# Replacements in a nanobody designed against BrxF

The target is the bacterial BREX-3 system P-loop-containing protein BrxF.

Target sequence: MGIIIKSNMLAAEKDTYRLLVYCSAPSNIRDNAISINTKLAEKLLPLKPSRRTIRLEKCFNEIIDSIPEKSVIKDIDVLFNPDYKIDVFKMLTVSCKRKKFDLIWSGKLEDNSLVYSEEGLPDYHKYEIDCYDIVCVV

Starting nanobody, numbered sequentially along the chain: EVQLQASGGGLVQAGGSLRLSCAASRSIFNFLMMGWYRQAPGKQRELVASIFMLAKPHYPDSVKGRFAISRDNAENTVYLQMNSLKPEDTAVYYCNTRANVTRRFWGQGTQVTVSS

Here is the predicted structure of the unmutated complex.
């Protein structure tokens, strides 16, 4: 299942189909990454609010289809909208197996979990790494 | 950089209503989350309303049904409509926005005092 590796071990993971999650990314990787928030919001905004959850994965996959294989993506905050009630990392791992990409994680890595936002806030999510087929890079 | 200014506070009788405004110095169209927090003397700041990009508003049980958050992108302003006010709603109210999960901007507060 999911593992945590240090950045100096990254070369060994470049041939995997697993989602690579940068928990700390160098500026050259971050600056060249493709930002998702605006692209995804533009696809969802024309839809009635009641349809956005149903179409979310399709809209995300359309964006992934439009970018080069093995692209690094960033800024996926729209996926954590509390109305969508989806398991974001399950969706991401499925999408990554379909067309490979890497992810820059803007949240935290705490105690073998990826943590988005803060307890008490409506967009708070905690993802135990062992539950997902991912490689977290520190 | 975003500057936020909350206004519209004041003194109101219990059961009354008040509308707070939060004006942003820059466009709020693509901000991740806008929210209202309050802080009573001796207490920690607590969330009372939030609106995530493209989402329904969220409220804690203590204010649900009485408070309503809304946004006006043309005016770069977020509002908090407060109805059926109680003395325990007395606090300094702050607006907040997040550009992403780690970058937050706070406005100066506006005092709301609810007398019995």
């Amino acid at each position: 299942m999911g593992i945590i590796i240090k950045s100096n071990m990254l070369a060994a993971e470049k041939d995997t189909y697993r989602l690579l999650v940068y928990c700390s990314a160098p500026s050259n990787i971050r600056d060249n990454a493709i930002s998702i928030n605006t692209k995804l919001a533009e696809k969802l905004l024309p839809l009635k609010p009641s349809r956005r959850t149903i179409r979310l994965e399709k809209c995300f996959n359309e964006i992934i289809d439009s970018i080069p294989e093995k692209s690094v993506i960033k800024d996926i905050d729209v996926l954590f909208n509390p109305d969508y009630k989806i398991d974001v990392f399950k969706m991401l791992t499925v999408s990554c197996k379909r067309k490979k990409f890497d992810l820059i994680w803007s949240g935290k890595l705490e105690d073998n979990s990826l943590v988005y936002s803060e307890e008490g806030l409506p967009d708070y999510h905690k993802y135990e790494i062992d539950c997902y087929d991912i490689v977290c890079v520190v | 950089e975003v500057q936020l200014q909350a206004s519209g506070g004041g003194l109101v009788q219990a059961g009354g209503s008040l509308r707070l405004s939060c004006a942003a110095s820059r466009s709020i169209f693509n901000f991740l989350m806008m929210g209202w927090y309050r802080q009573a003397p001796g207490k920690q700041r607590e969330l009372v309303a939030s609106i995530f990009m493209l989402a329904k508003p969220h409220y804690p049980d203590s204010v649900k049904g009485r408070f309503a958050i809304s946004r006006d992108n043309a005016e770069n302003t977020v509002y908090l409509q407060m109805n059926s006010l109680k003395p325990e709603d007395t606090a300094v109210y702050y607006c907040n926005t997040r550009a992403n999960v780690t970058r937050r901007f706070w406005g100066q507060g506006t005092q709301v005092t609810v007398s019995s």

All structures and binding changes described here are computational predictions, not laboratory measurements.

## Trial 1: M53L + N100T + T102S

In the nanobody's CDR2, M53 makes a backbone hydrogen bond to target N81. In CDR3, N100 and T102 graze target D77 and S106, respectively.

Predicted binding is improved, and this variant becomes the working design. L53 keeps the backbone bond, while T100 and S102 remain peripheral. Nearby, nanobody F52 trades target F80 and N81 for P122, and nanobody H58 gains target P82. These shifts do not clearly explain the improvement.

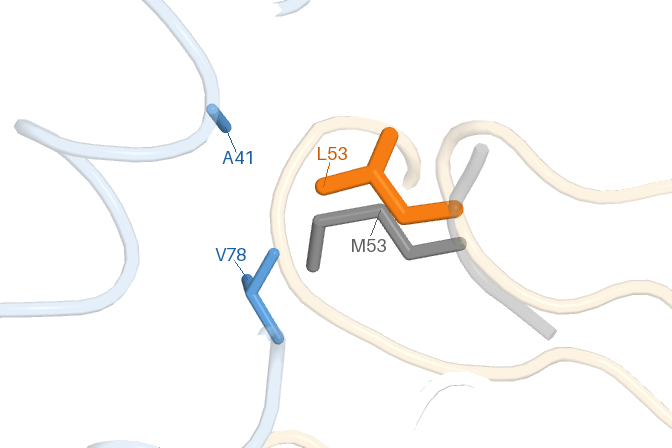
M53L beside target A41 and V78, with the old side chain gray, the new one orange and target residues blue. These views use one predicted model apiece and draw its polar contacts as dashes; the text goes by what most predictions agree on, which may be fewer bonds.

## Trial 2: L54F + A55R + K56R

CDR2's L54 rests against target helix residues A41, L44 and L45 and makes backbone hydrogen bonds to N81 and Y84. Its neighbors A55 and K56 lie against target D83, to which K56 also makes a backbone bond.

Computed binding goes down sharply, and the working design stands. The variant cannot be placed reliably. Phenylalanine may fit the helix less well than leucine, or the arginines may crowd the loop.

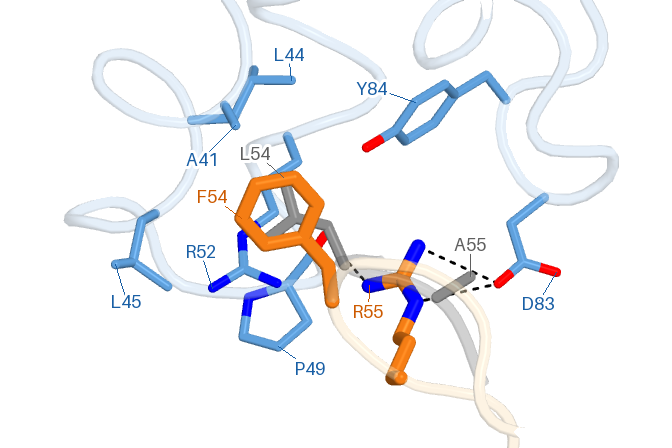
L54F + A55R near target A41, L44, L45 and D83.

## Trial 3: R98K + V101Q + R104Y

In CDR3, R98 hydrogen-bonds to target S117 and forms a salt bridge with D123. Nanobody V101 nestles against target S106, Y116 and S117, while R104 pairs with target E118.

Predicted binding is reduced, with no dependable pose, and the variant is dropped. Lysine keeps the charge but may not reproduce arginine's hydrogen bonding, and polar glutamine may suit valine's niche poorly.

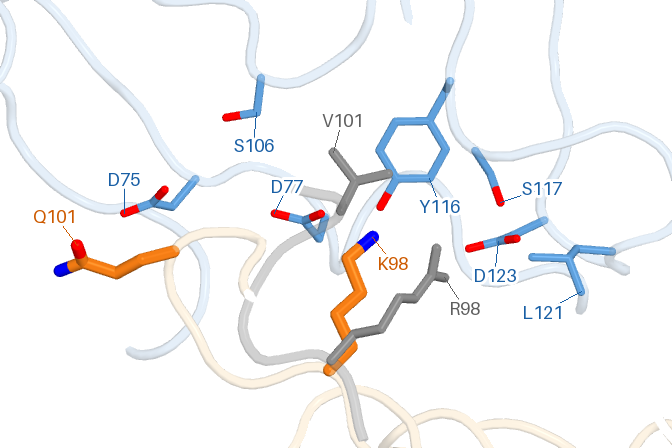
V101Q + R98K, laid onto the earlier design's pose, near target S106, Y116, S117 and D123.

## Trial 4: A99S + T100K + R104Y

Nanobody A99 has no consistent partner, T100 brushes target D75 and D77, and R104 forms its salt bridge with target E118.

Computed binding goes down, so nothing is kept. Although lysine could in principle pair with the aspartates, the binding geometry is uncertain and the cause of the loss is unclear.

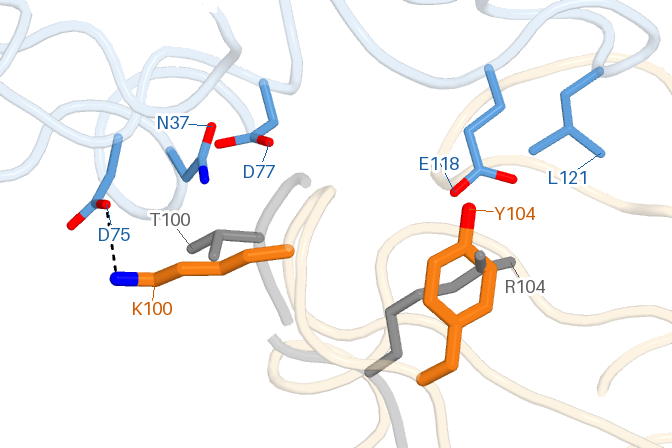
R104Y + T100K with target D75, D77 and E118.

## Trial 5: F31N + L54Y + A99T

Neither CDR1's F31 nor CDR3's A99 steadily touches BrxF, whereas nanobody L54 covers the target's A41, L44 and L45.

Predicted binding is reduced, and the working design stays. No trustworthy pose emerges, but a large ring at position 54 may again be a poor match for the helix.

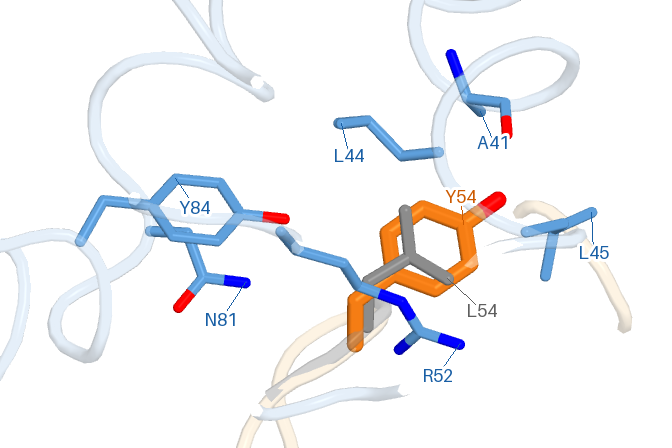
L54Y near target A41, L44, L45 and N81.

## Trial 6: H58I + V101Y + R104S

CDR2's H58 touches target P82 and P122 and hydrogen-bonds to D83. In CDR3, V101 sits against target S106, Y116 and S117, and R104 pairs with target E118.

Computed binding goes down, and the variant, whose placement is uncertain, is discarded. Isoleucine may lack the flat face that suits proline, and tyrosine may overfill the space at position 101.

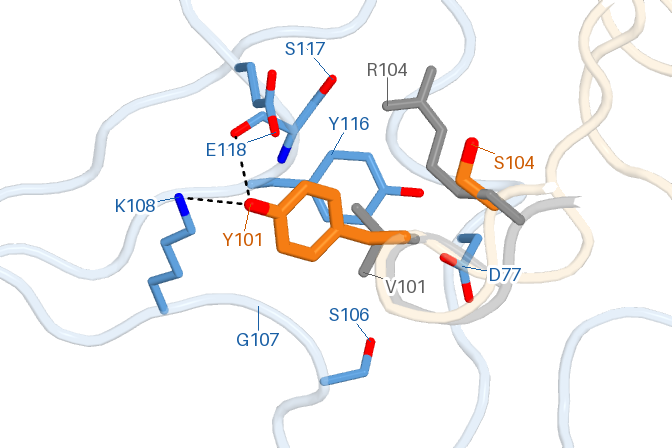
V101Y + R104S with target S106, Y116, S117 and E118.

## Trial 7: F31L + L32V + M33W

Of these CDR1 residues, only L32 has a steady partner, target D77.

Predicted binding is improved, and all three replacements enter the working design. L31 stays out of contact and V32 still meets target D77, but W33 now lies across target L121, P122 and D123. Nanobody F52 shifts from target P122 onto D77, F80 and N81. Tryptophan's broad ring plausibly covers a surface that methionine left open, though its contribution is not isolated.

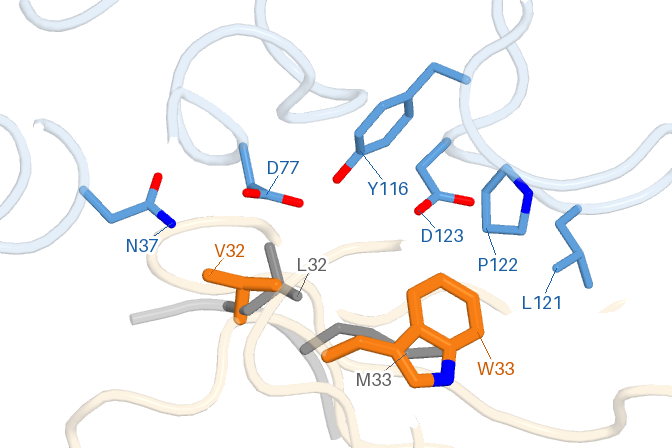
L32V + M33W beside target D77, L121, P122 and D123.

## Trial 8: L54E + H58V + R98I

Nanobody L54 now contacts target A41 and L44, H58 leans on target P122, and R98 bonds to target S117 and D123.

Computed binding goes down steeply, leaving no credible pose, and the replacements are rejected. Likely costs include a charge against the nonpolar helix, the missing ring beside proline and the loss of the D123 salt bridge.

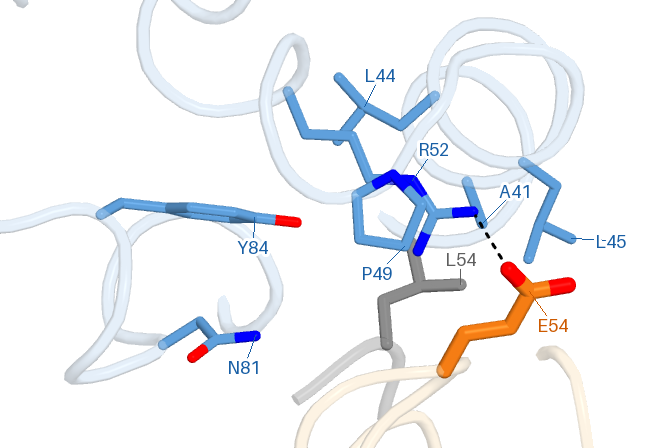
L54E near target A41, L44, L45 and R52.

## Trial 9: A55Y + K56N + A99Y

Nanobody A55 skims target N81, P82 and D83, K56 makes a backbone hydrogen bond to target D83, and A99 just reaches target N37.

Predicted binding is greatly reduced, and the working design is retained. Neither tyrosine finds a steady partner, and N56 loses the backbone bond. Nanobody W33 also leaves target P122 and D123, suggesting that the added bulk displaces the binder.

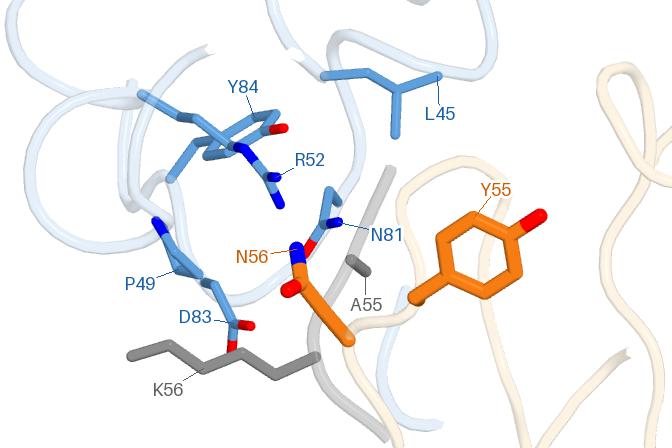
A55Y + K56N, with the old binder laid onto the new pose, near target N81, D83 and Y84.

## Trial 10: N30S + H58Y + R104E

CDR1's N30 hydrogen-bonds to target T38, CDR2's H58 rests on target P122, and CDR3's R104 pairs with target E118.

Computed binding goes up substantially, making this the working design. Y58 stays on target P122, while S30 and E104 have no steady partners. Tyrosine may stack better against proline, but the contacts alone do not explain so large a gain. The lost hydrogen bond and salt bridge appear dispensable here, which also argues against blaming earlier declines on removing R104.

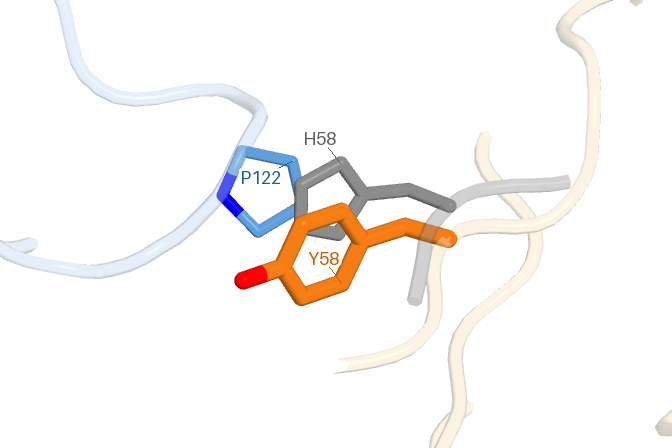
H58Y beside target P122.

## Trial 11: V32L + F52Y + T100S

Nanobody F52 is surrounded by target D77, F80, N81, P82 and D123. Nanobody V32 and T100 touch target D77 and D75, respectively.

Predicted binding is strongly reduced, so the variant is set aside. L32 still meets target D77, but S100 loses target D75. Y52 gains hydrogen bonds to target Y116 and the D77 backbone while losing F80. Those bonds may not repay the cost of burying a hydroxyl, although the other replacements could contribute.

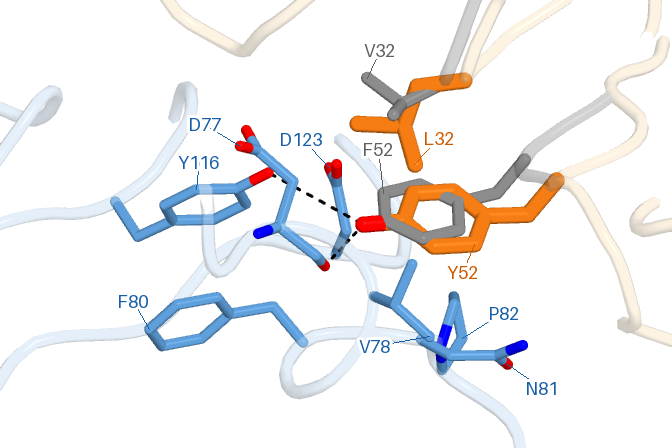
F52Y + V32L among target D77, F80, P82 and Y116.

## Trial 12: W33Y + L53V + R98E

Nanobody W33 covers target L121, P122 and D123, L53 makes a backbone bond to target N81, and R98 engages target S117 and D123.

Computed binding goes down markedly, and nothing carries forward. The pose is unresolved, but E98 would probably repel target D123, and tyrosine offers less surface than tryptophan.

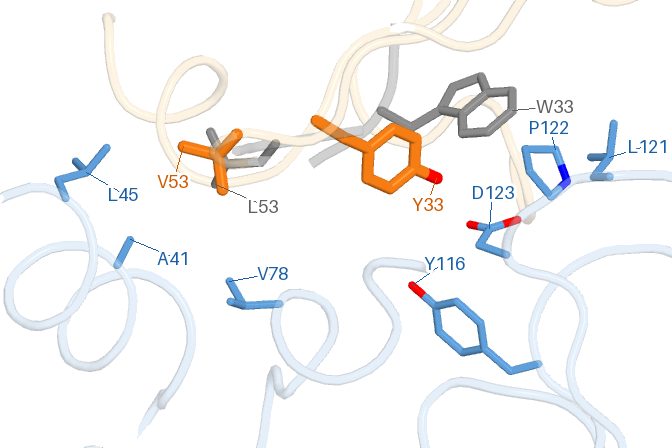
L53V + W33Y with target A41, V78, L121, P122 and D123.

## Trial 13: V32Y + S50F + A99E

Nanobody V32 contacts target D77, while CDR2's S50 and CDR3's A99 lightly touch target P122 and N37, respectively.

Predicted binding is much reduced, and the working design holds. Y32 adds a hydrogen bond to target Y116, F50 presses on target P82 and P122, and E99 grazes target N37 and D77. However, nanobody W33 loses target P122, and framework L47 loses target L121. The new rings may displace existing packing, and the glutamate may be repelled by D77.

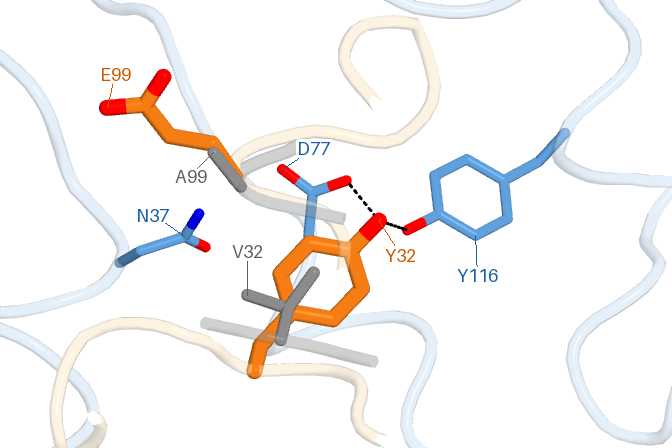
V32Y + A99E near target N37, D77 and Y116.

## Trial 14: F52V + L53Y + R98Q

Nanobody F52 sits between the target's D77–P82 stretch and D123. L53 supplies a backbone bond to target N81, and R98 bonds to target S117 and D123.

Computed binding goes down by a wide margin, with no reliable placement, and the variant is dropped. Valine may leave a cavity, glutamine cannot form the salt bridge, and tyrosine may crowd CDR2.

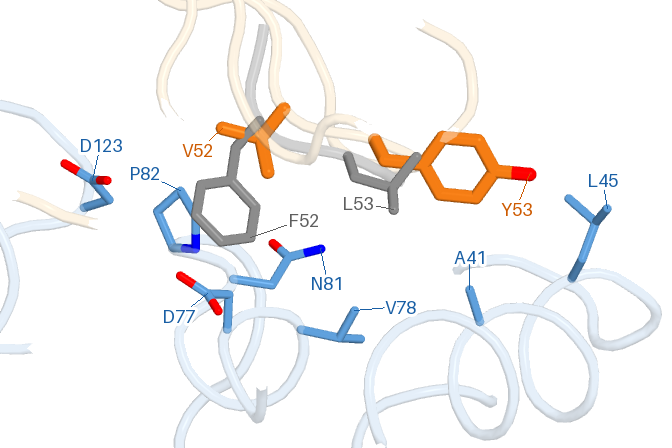
F52V + L53Y, laid onto the earlier design's pose, near target D77, V78, N81 and P82.

## Trial 15: W33Y + F52A + K56Y

The nanobody's W33 and F52 rings cover adjoining target surfaces around P122 and P82, while K56 makes its backbone bond to target D83.

Predicted binding is severely reduced, and the replacements are not kept. Y56 preserves the backbone bond, but Y33 and A52 lose steady contact. Nanobody F29 picks up target T38, A41 and E42, apparently without making up for the lost aromatic packing.

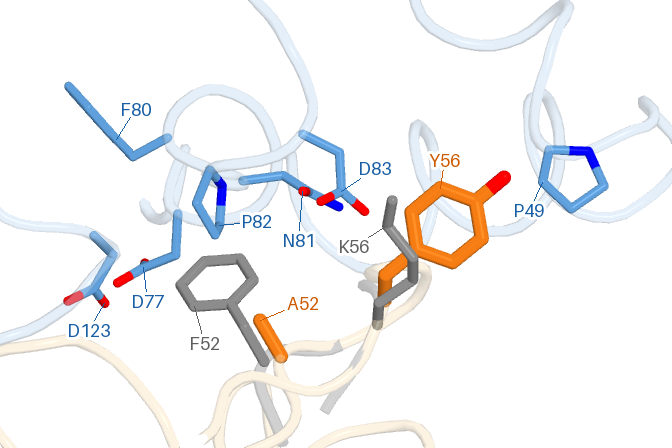
F52A + K56Y with target D77, F80, P82 and D83.

## The final design

The best design comes from trial 10, with predicted binding greatly improved over the start. It carries N30S + F31L + L32V + M33W + M53L + H58Y + N100T + T102S + R104E.

Final sequence: EVQLQASGGGLVQAGGSLRLSCAASRSIFSLVWMGWYRQAPGKQRELVASIFLLAKPYYPDSVKGRFAISRDNAENTVYLQMNSLKPEDTAVYYCNTRATVSREFWGQGTQVTVSS

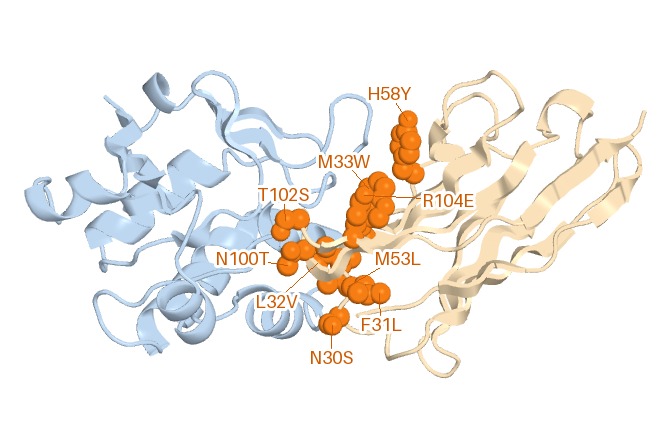
The final complex, with BrxF pale blue, the nanobody pale orange and side chains that differ from the start as orange spheres.

## What BrxF wants from a binder

Because replacements come in groups, preferences at single positions are inferences. The predictions favor an aromatic center on the nanobody: W33 across target L121–D123, F52 beside target F80–P82, and Y58 on target P122. Around it they favor aliphatic side chains, with L54 against the target's A41 and L44, V101 against target Y116, and V32 beside target D77.

The favored polar anchors are nanobody R98, paired with target S117 and D123, and backbone hydrogen bonds from CDR2 to target N81 and D83. A salt bridge from position 104 appears unnecessary.

The predictions disfavor variants that shrink nanobody W33, shrink or hydroxylate F52, replace R98, or put a ring or charge at position 54. Added bulk at positions 50, 55, 99 and 101, or a ring at 32, also accompanies reduced predicted binding, even where new contacts form.